# Minibinder designs against a Roadblock/LC7 protein

The target was a Roadblock/LC7 domain-containing protein from Xanthomonadales.

Target sequence: MRRAPLLSKTATECANRALLQLGESSPGIQLAVLTSADGFEVACYRAHGAESAAAKVAAMTSSLTALADAISRETGLRNAHNLIIESETGTVVLLSLRQTRQPLSLAIVASKQAILGHLLWAARNAGNALARIVE

Starting binder: DDLDNLTPEQIAGAFFASLAAEFPDLYRALLDALAQSGAPLRITFEFGPEPIVIEIPRTNPRNPRRGRRELRRFIRRFRRFYRRLRQ

Predicted structure:
């Protein structure tokens, strides 16, 4: 291994626990992935029976974050925080954890059972908890 | 200029222009997925206090070639707003 882990073993365990609480707090969450700026999975929650696609979601999260940054540059908009993509089959929520020492993003994939307001509230709470863990 | 002076159309234009220019494979994959499914898509950007919403319309999945053409026409409308923003 040429790279040090982004989080300590204890911080990783705490992050995974925070994501578990997220997955249990809002109905319909299928997958939640904490992702580095480089697109690597740092921590993950998968609902029972959900497809295992965390690495693919992490890579997509990196591309979407870069797209949000490009839009900010072109429009002069600042402080892009969240991206929400709603389809007939489900919702993806991307949150930037802007107050962490290392830039991290939380990606959440939810089924159409999810209630958007509850999902966003749960995601925000998880983001705040994660920010404290990873500092 | 102030962030409050941008219209939703200008921001949608910037989104599609940046997507096409910087992520052409993702842009193509998005158009293909939308045309194949026919399903609408709603994208919300939370850049500060007001959300910016882009609504991509439903197309007929039984005719994905026409669907792609309709999506390109929809997107072209917003890209014209983006060009005005840069002028």
């Amino acid at each position: 291994m040429r790279r040090a882990p982004l989080l300590s073993k204890t911080a990783t365990e705490c992050a995974n626990r925070a994501l578990l609480q997220l997955g249990e707090s809002s109905p319909g969450i299928q997958l939640a992935v904490l992702t580095s700026a480089d697109g690597f999975e740092v921590a993950c929650y998968r609902a029972h029976g959900a497809e295992s696609a965390a690495a693919k979601v992490a890579a997509m999260t990196s591309s979407l974050t870069a797209l949000a940054d490009a839009i900010s540059r072109e429009t002069g908009l600042r402080n892009a925080h969240n991206l929400i993509i709603e389809s007939e089959t489900g919702t993806v929520v991307l949150l930037s954890l802007r107050q962490t020492r290392q830039p991290l993003s939380l990606a959440i994939v939810a089924s159409k059972q999810a209630i958007l307001g509850h999902l966003l509230w749960a995601a925000r709470n998880a983001g705040n908890a994660l920010a404290r863990i990873v500092e | 200029d102030d962030l409050d002076n941008l219209t939703p159309e200008q921001i949608a234009g910037a989104f599609f222009a940046s997507l096409a220019a910087e992520f052409p494979d993702l842009y193509r994959a998005l158009l293909d997925a939308l045309a194949q499914s026919g399903a609408p898509l709603r994208i919300t950007f939370e850049f500060g206090p007001e959300p910016i919403v882009i609504e991509i319309p439903r197309t007929n999945p039984r005719n994905p070639r026409r669907g792609r053409r309709e999506l390109r026409r929809f997107i072209r409308r917003f890209r014209r707003f983006y060009r005005r923003l840069r002028q």

All structures, and all verdicts on whether a swap strengthened, weakened or preserved binding, were computed rather than measured.

## The helical face and its flanking loops

In the F15->L + A39->F design, the binder's predicted hold on the target was far weaker. F15, in the binder's first helix, had rested against the target's L67 and I71, and A39, in a loop, against the target's E88. No reliable complex could be modelled afterward, so the loss could not be assigned to either the smaller leucine or the bulkier phenylalanine. The starting binder remained the parent, the best design so far and the base for further swaps.

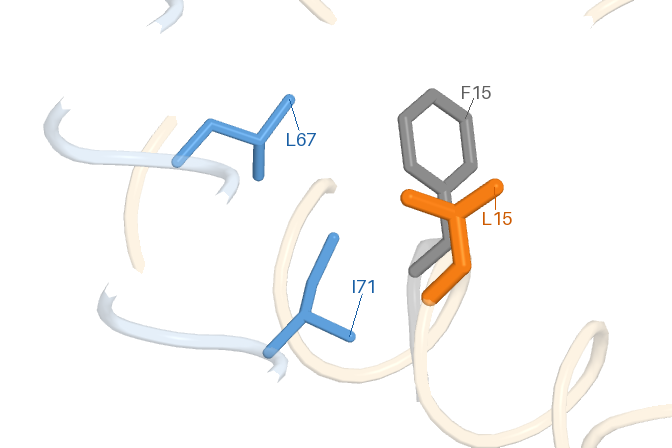
F15->L beside the target's L67 and I71, with the old side chain gray, the new one orange and target residues blue. Here and below, any dashes link polar atoms that lie close in one sampled model; the discussion ignores those that don't recur across predictions.

L6->F + S18->L was flagged as probably tighter than the parent. Binder loop position 6 lay against the target's T75 with either side chain. In the first helix, S18 had only grazed the target's L67, I71 and E74, whereas leucine settled against A70 and I71. Covering that nonpolar patch plausibly helped, though neither swap was tested alone. The binder's Y82 lost its hydrogen bond to the target's E74, but this design became the parent.

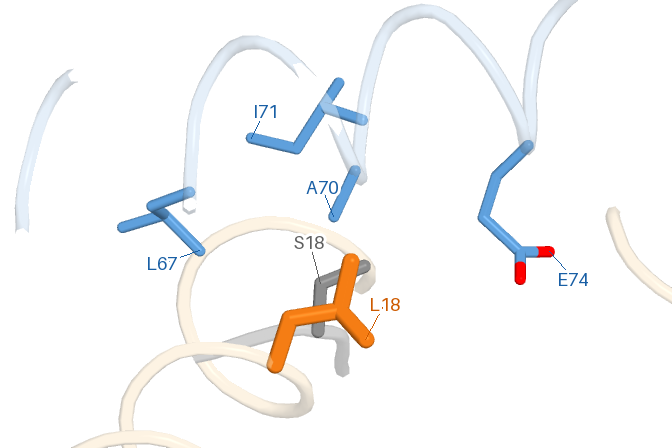
S18->L with the target's L67, A70, I71 and E74.

For L3->M + F23->L + L41->F + F47->G, predicted affinity was far lower than the parent's. Binder M3 hardly reached the target, and F41 kept the leucine's partners, the target's I85 and S87. The binder's loops lost more: L23 retained the target's S63 but not A66 or L67, and G47 gave up side-chain contact with I71, L77 and A80. New backbone hydrogen bonds to the target's N79, among other gains, apparently could not repay the lost nonpolar contact. The swaps were dropped.

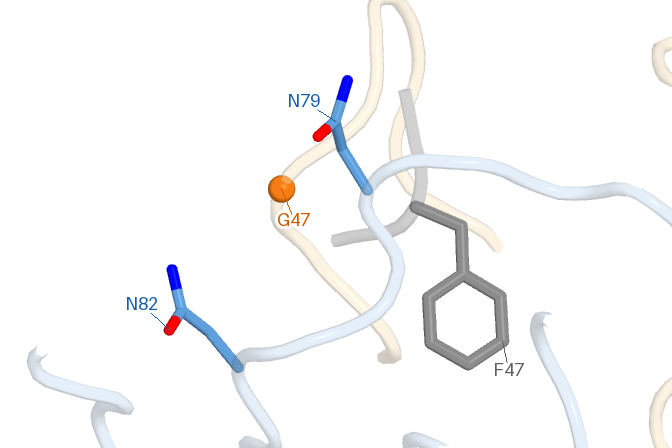
F47->G near the target's N79 and N82, with the old binder overlaid on the new pose.

## The paired strands

Carrying F45->L, the design was predicted to be a stronger binder than the parent. Position 45 sat in the binder strand that paired with the target's strand running from N82 to S87. Phenylalanine had lain against the target's L83, while leucine only brushed N82 and L83, and the binder's F47 shifted from the target's A80 to H81. Less contact did not explain the gain, although the smaller residue may have let its neighbors settle. The swap was carried forward.

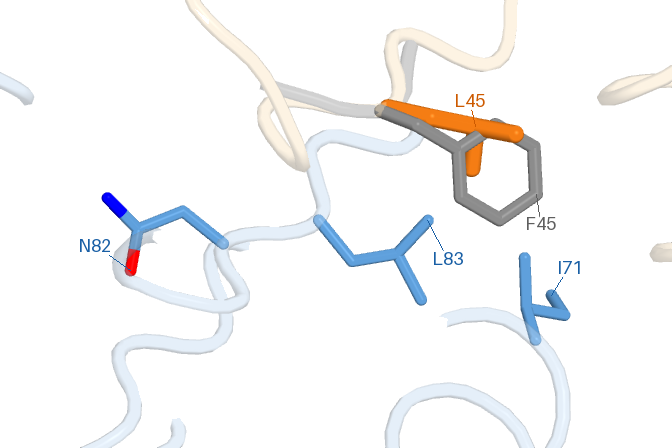
F45->L with the target's I71, N82 and L83.

With R42->P, the binder's modelled hold was far weaker. R42, in the same binder strand, had leaned on the target's E86 and formed a backbone hydrogen bond with it. Proline lacks an amide hydrogen and restricts the backbone, so it probably disrupted the strand pairing. No dependable pose emerged, and the parent stood.

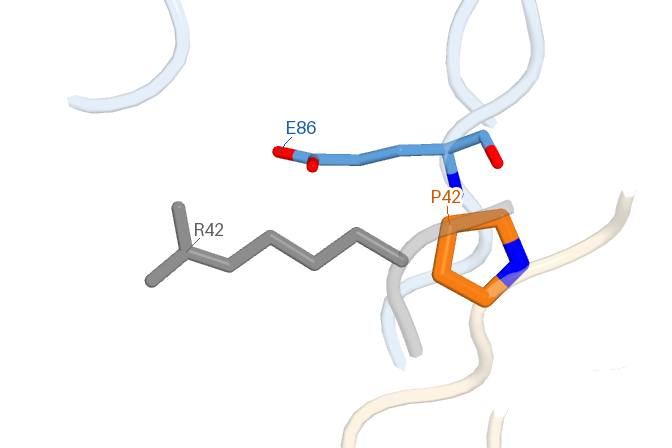
R42->P beside the target's E86.

I43->V + E46->K came out as probably looser than the parent. Within the binder strand, V43 gained contact with the target's I85. K46 kept backbone pairing with the target's N82 and added H81, but lost the glutamate's other hydrogen bond to N82 and its salt bridge to the target's R124. Placing a positive charge near that arginine was the likelier culprit, though it was not isolated. Neither swap was kept.

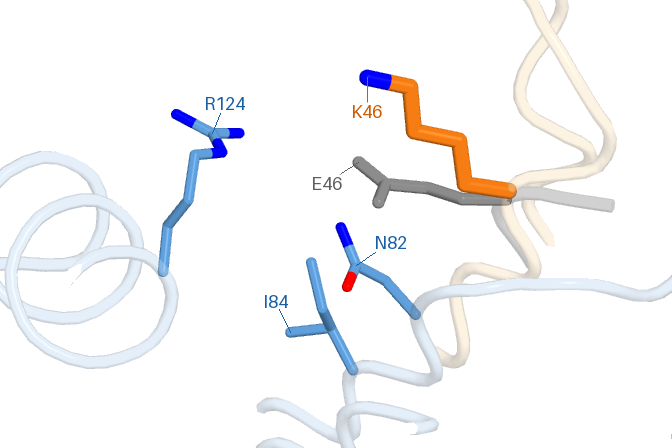
E46->K with the target's N82, I84 and R124.

## The loops around the interface

For F23->H, predicted affinity was similar to the parent's. In this binder loop, phenylalanine had touched the target's S63, A66 and L67. Histidine touched only S63 but hydrogen-bonded to its backbone, so a polar bond seemed to offset the lost nonpolar contact. The parent was unchanged.

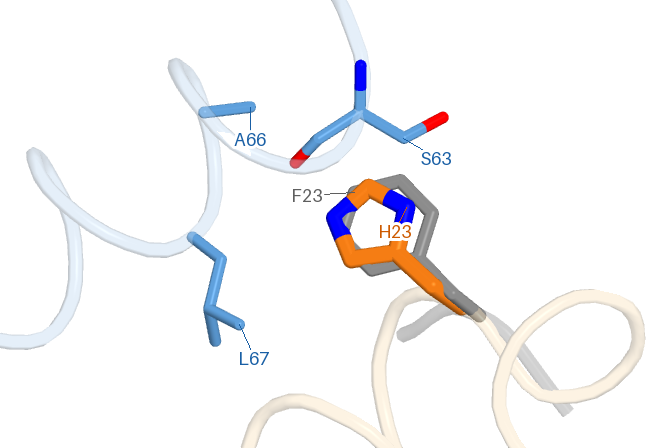
F23->H with the target's S63, A66 and L67.

Carrying F23->H + A39->Q + F47->L, the design was expected to bind more strongly than the parent. Binder H23 again hydrogen-bonded to the target's S63, and Q39 reached the backbone of the target's E88 with a hydrogen bond that alanine's side chain could not make. L47 kept the phenylalanine's contacts with the target's A68, I71 and H81, adding L77 and a backbone hydrogen bond to N79. The bond from binder Y82 to target E74 also returned. Since F23->H alone had been neutral, the benefit probably involved position 39, position 47 or the combination. This became the parent.

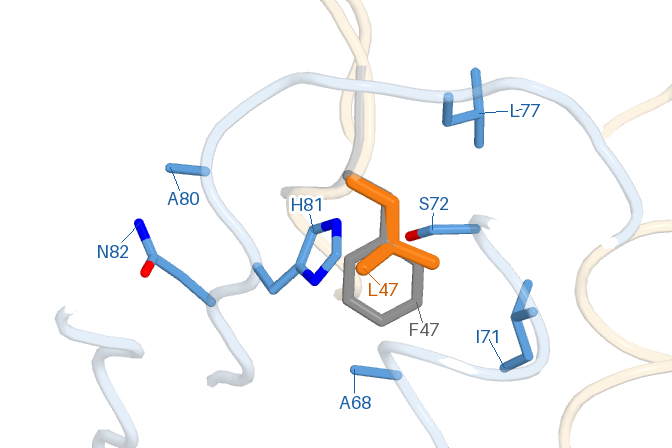
F47->L among the target's A68, I71, S72, L77, A80, H81 and N82.

In the D1->S + D2->P + L3->N + A12->T design, the predicted hold on the target was stronger. None of these positions, at the binder's N-terminus and in its first helix, touched the target consistently before or after. The contacts therefore offered no explanation, though an effect on the binder's own shape or charge was possible. All four swaps passed into the new parent.

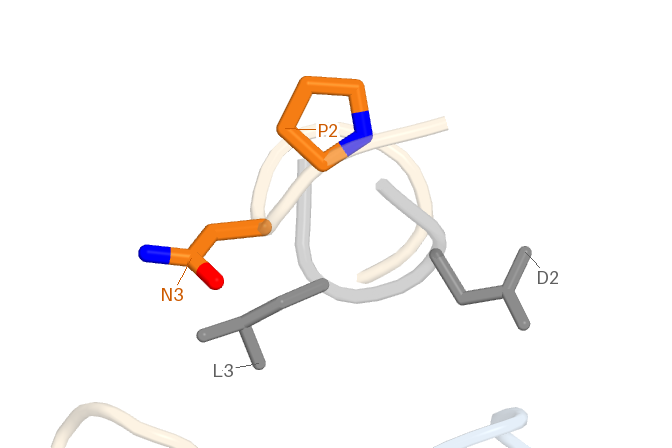
D2->P and L3->N, with the old binder overlaid on the new pose and no target residue near enough to draw.

F6->Y + L47->K was flagged as probably looser than the parent. Binder Y6 stayed against the target's T75. K47 kept only the target's L77, losing A68, I71, H81 and the backbone bond to N79. A charged side chain seemed poorly suited to this largely nonpolar site, although the tyrosine could have contributed. The pair was discarded.

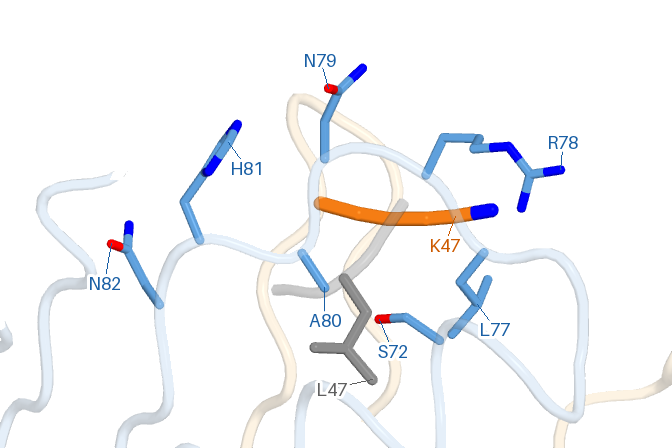
L47->K with the target's S72, L77, R78, N79, A80, H81 and N82.

For H23->D + Q39->S + L41->I + E46->K, computed affinity was far below the parent's. Binder D23 still hydrogen-bonded to the target's S63, but no longer to its backbone. The shorter S39 lost the bond to the target's E88, I41 lost the target's I85, and K46 again forfeited the salt bridge to R124. With losses all along the strand and its adjoining loops, no single swap could be blamed. The parent stayed.

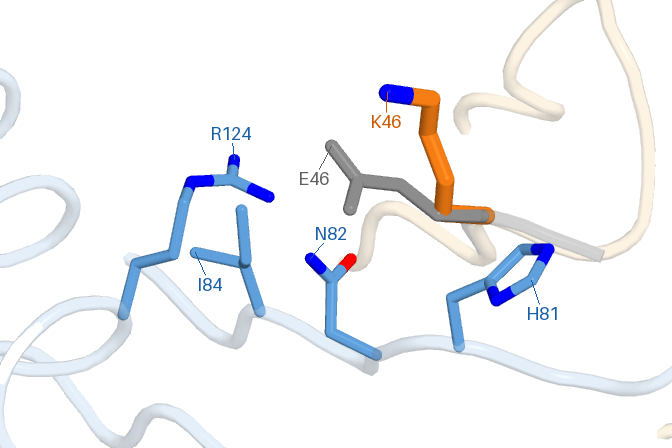
E46->K with the target's H81, N82, I84 and R124.

Carrying L18->S + Q39->A + P40->G, the design was predicted to be a weaker binder than the parent. Returning binder position 18 to serine gave up the target's A70 and I71. In the loop before the binder strand, A39 lost the hydrogen bond to the target's E88, and both A39 and G40 merely skimmed that residue. Smaller side chains and a more flexible loop plausibly loosened both regions. The swaps were not retained.

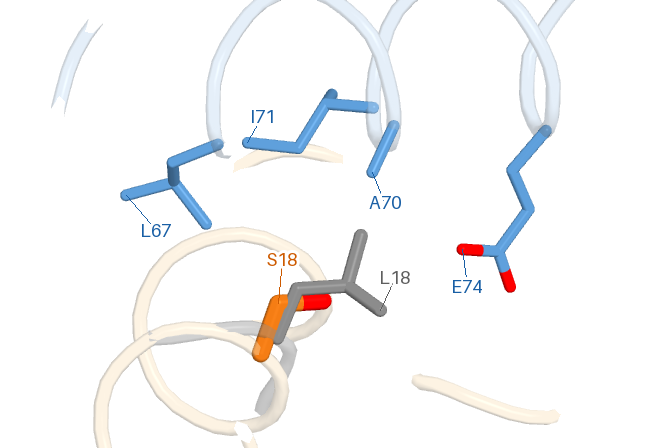
L18->S with the target's L67, A70, I71 and E74.

With R84->M, the binder's predicted hold was essentially unchanged. This position near the binder's C-terminus made no lasting target contact as either residue. The hydrogen bond from binder Q39 to target E88 disappeared without evident cost, suggesting that it was not essential. The parent was kept.

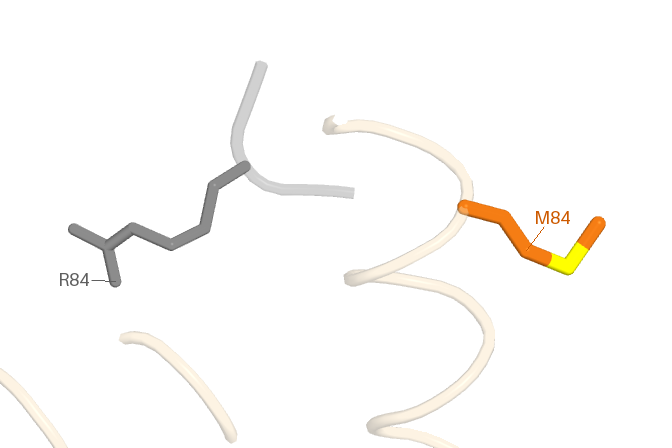
R84->M, with the old binder overlaid on the new pose and no target residue within drawing range.

## The helix contacts and the strand's ends

F15->Y + L47->E + R58->K was flagged as probably much looser than the parent. Binder Y15 preserved contact with the target's L67 and I71. E47 traded all the leucine's contacts for the target's A80, and K58, in a binder loop, lost the arginine's salt bridge to the target's E88. Both charges had now fared badly at position 47, consistent with a preference for a nonpolar residue, but always alongside other swaps. Nothing was carried forward.

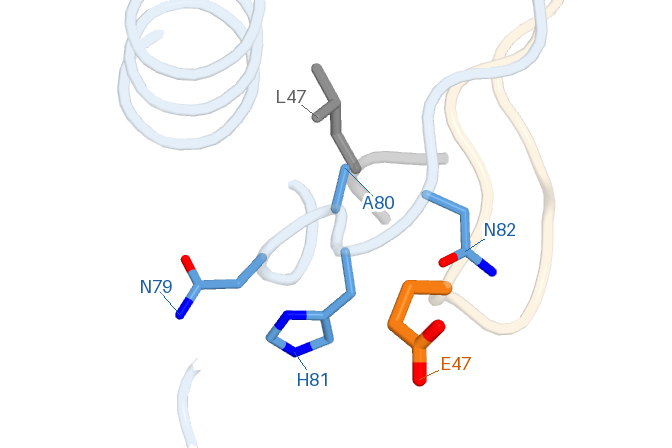
L47->E near the target's N79, A80, H81 and N82, with the old binder overlaid on the new pose.

For L41->Q + E46->D + Y82->F + R83->V, predicted affinity was far lower than the parent's. The binder's polar Q41 lost the target's I85. D46 kept its bonds to the target's N82 but not the salt bridge to R124, presumably because aspartate was too short. Binder F82 lacked the hydroxyl that had bonded to the target's E74, while binder position 83 stayed out of contact. These losses may have added up, and the parent stood.

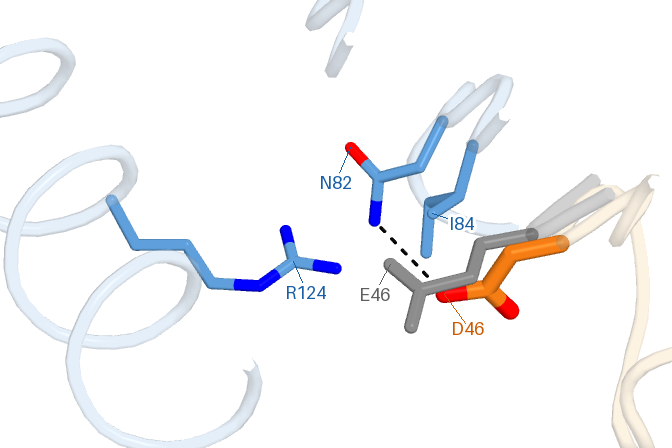
E46->D with the target's N82, I84 and R124.

Carrying A14->Y + L19->F + L26->E, the design was expected to bind more weakly than the parent. The larger residues in the binder's first helix gained contacts, Y14 with the target's I71 and E74 and F19 with L64, but binder L18 lost the target's A70 and I71. In the binder's second helix, E26 abandoned the target's nonpolar M60 and L64 for a hydrogen bond to S63. Crowding, the new charge or both may have outweighed the gains. The design was set aside.

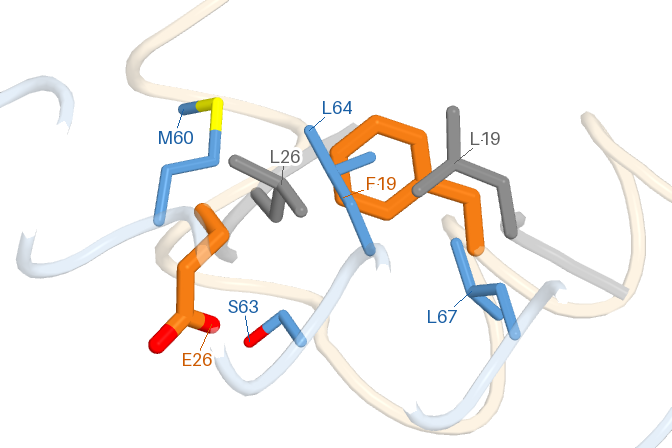
L26->E and L19->F with the target's M60, S63, L64 and L67.

In the L18->Y + L45->Y + G48->H + R84->Y design, the modelled hold was far weaker. Binder Y18 moved from the target's A70 and I71 to L67, which binder L19 no longer touched. Y45 reached the target's I71 as well as L83, while binder H48 and Y84 made no persistent contact. The binder's H23 also lost its bond to the backbone of the target's S63. The added bulk may have displaced a well-seated helix. The parent remained.

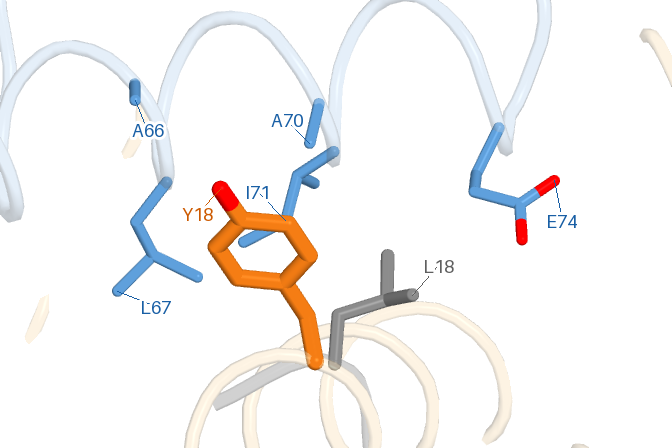
L18->Y with the target's A66, L67, A70, I71 and E74.

L19->V + L47->F came out as probably much looser than the parent. Binder V19 still touched the target's L67. F47 kept the target's A68, I71 and L77 but lost H81 and the backbone bond to N79, and binder H23 lost its bond to the S63 backbone. Earlier parents had accommodated F47, so these modest changes only partly explained so large a drop, and valine's poor helix propensity may have contributed. Both swaps were dropped.

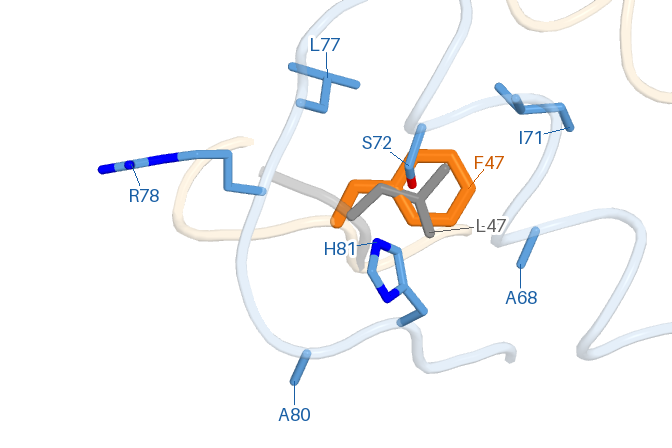
L47->F among the target's A68, I71, S72, L77, R78, A80 and H81.

For L18->Q + Q39->E + L41->P + G48->I, predicted affinity was far below the parent's, and no trustworthy pose was obtained. Binder L18 had covered the target's A70 and I71, Q39 had bonded to E88, L41 had lain on I85 and S87, and G48 had grazed L77 and N79. Another proline in the binder strand was a plausible cause, as was an acid beside the target's E88, but neither was isolated. The parent was retained.

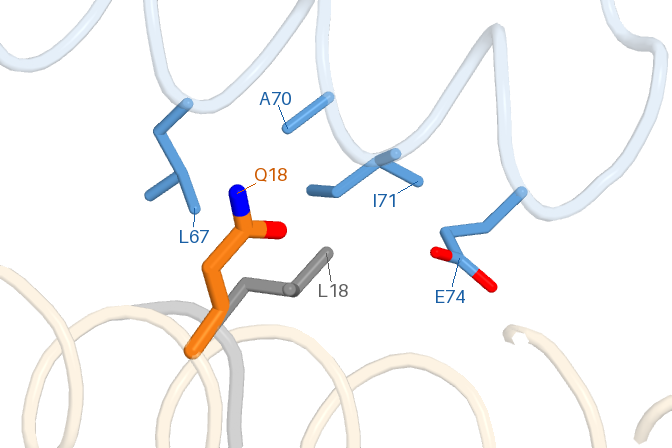
L18->Q with the target's L67, A70, I71 and E74, the variant overlaid on the earlier design's pose.

## What the target favored

The best design carried D1->S + D2->P + L3->N + L6->F + A12->T + S18->L + F23->H + A39->Q + F45->L + F47->L. It had a confidently modelled interface and was predicted to bind far better than the starting binder.

Final binder: SPNDNFTPEQITGAFFALLAAEHPDLYRALLDALAQSGQPLRITLELGPEPIVIEIPRTNPRNPRRGRRELRRFIRRFRRFYRRLRQ

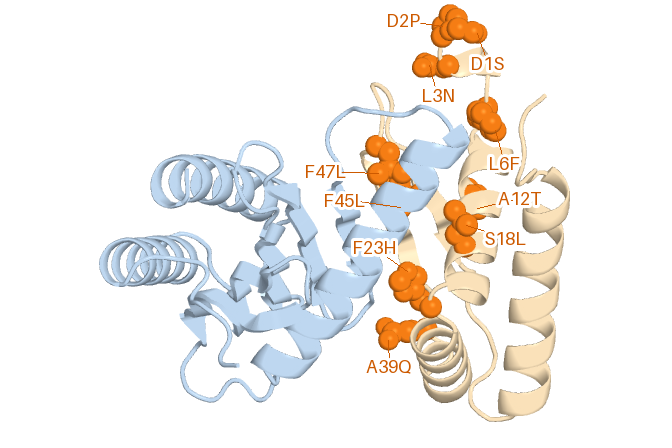
The final complex, with the target pale blue, the binder pale orange and side chains that differ from the start as orange spheres.

The predictions favored an unbroken binder strand, with R42, T44 and E46 pairing through their backbones with the target's E86, I84 and N82. Along it, they favored nonpolar L41 and I43 against the target's I85, leucine over phenylalanine at 45, and a glutamate at 46 long enough to reach the target's R124. Just beyond the strand, leucine at 47 suited the site formed by the target's A68, I71, L77 and H81.

On the target's helical face, the predictions favored nonpolar cover from the binder's F6, F15, L18, L19 and L26, spanning the target's M60 to T75. Binder position 23 accepted phenylalanine or histidine. Polar contacts completed the rim, from binder Q39 and R58 to the target's E88 and from binder Y82 to the target's E74, although those of Q39 and Y82 appeared dispensable.

The predictions argued most directly against proline in the binder strand. With less certainty, because the swaps came in groups, they also disfavored lysine or aspartate at binder position 46, glycine or a charge at 47, glutamate at 26, and polar or oversized replacements for L18.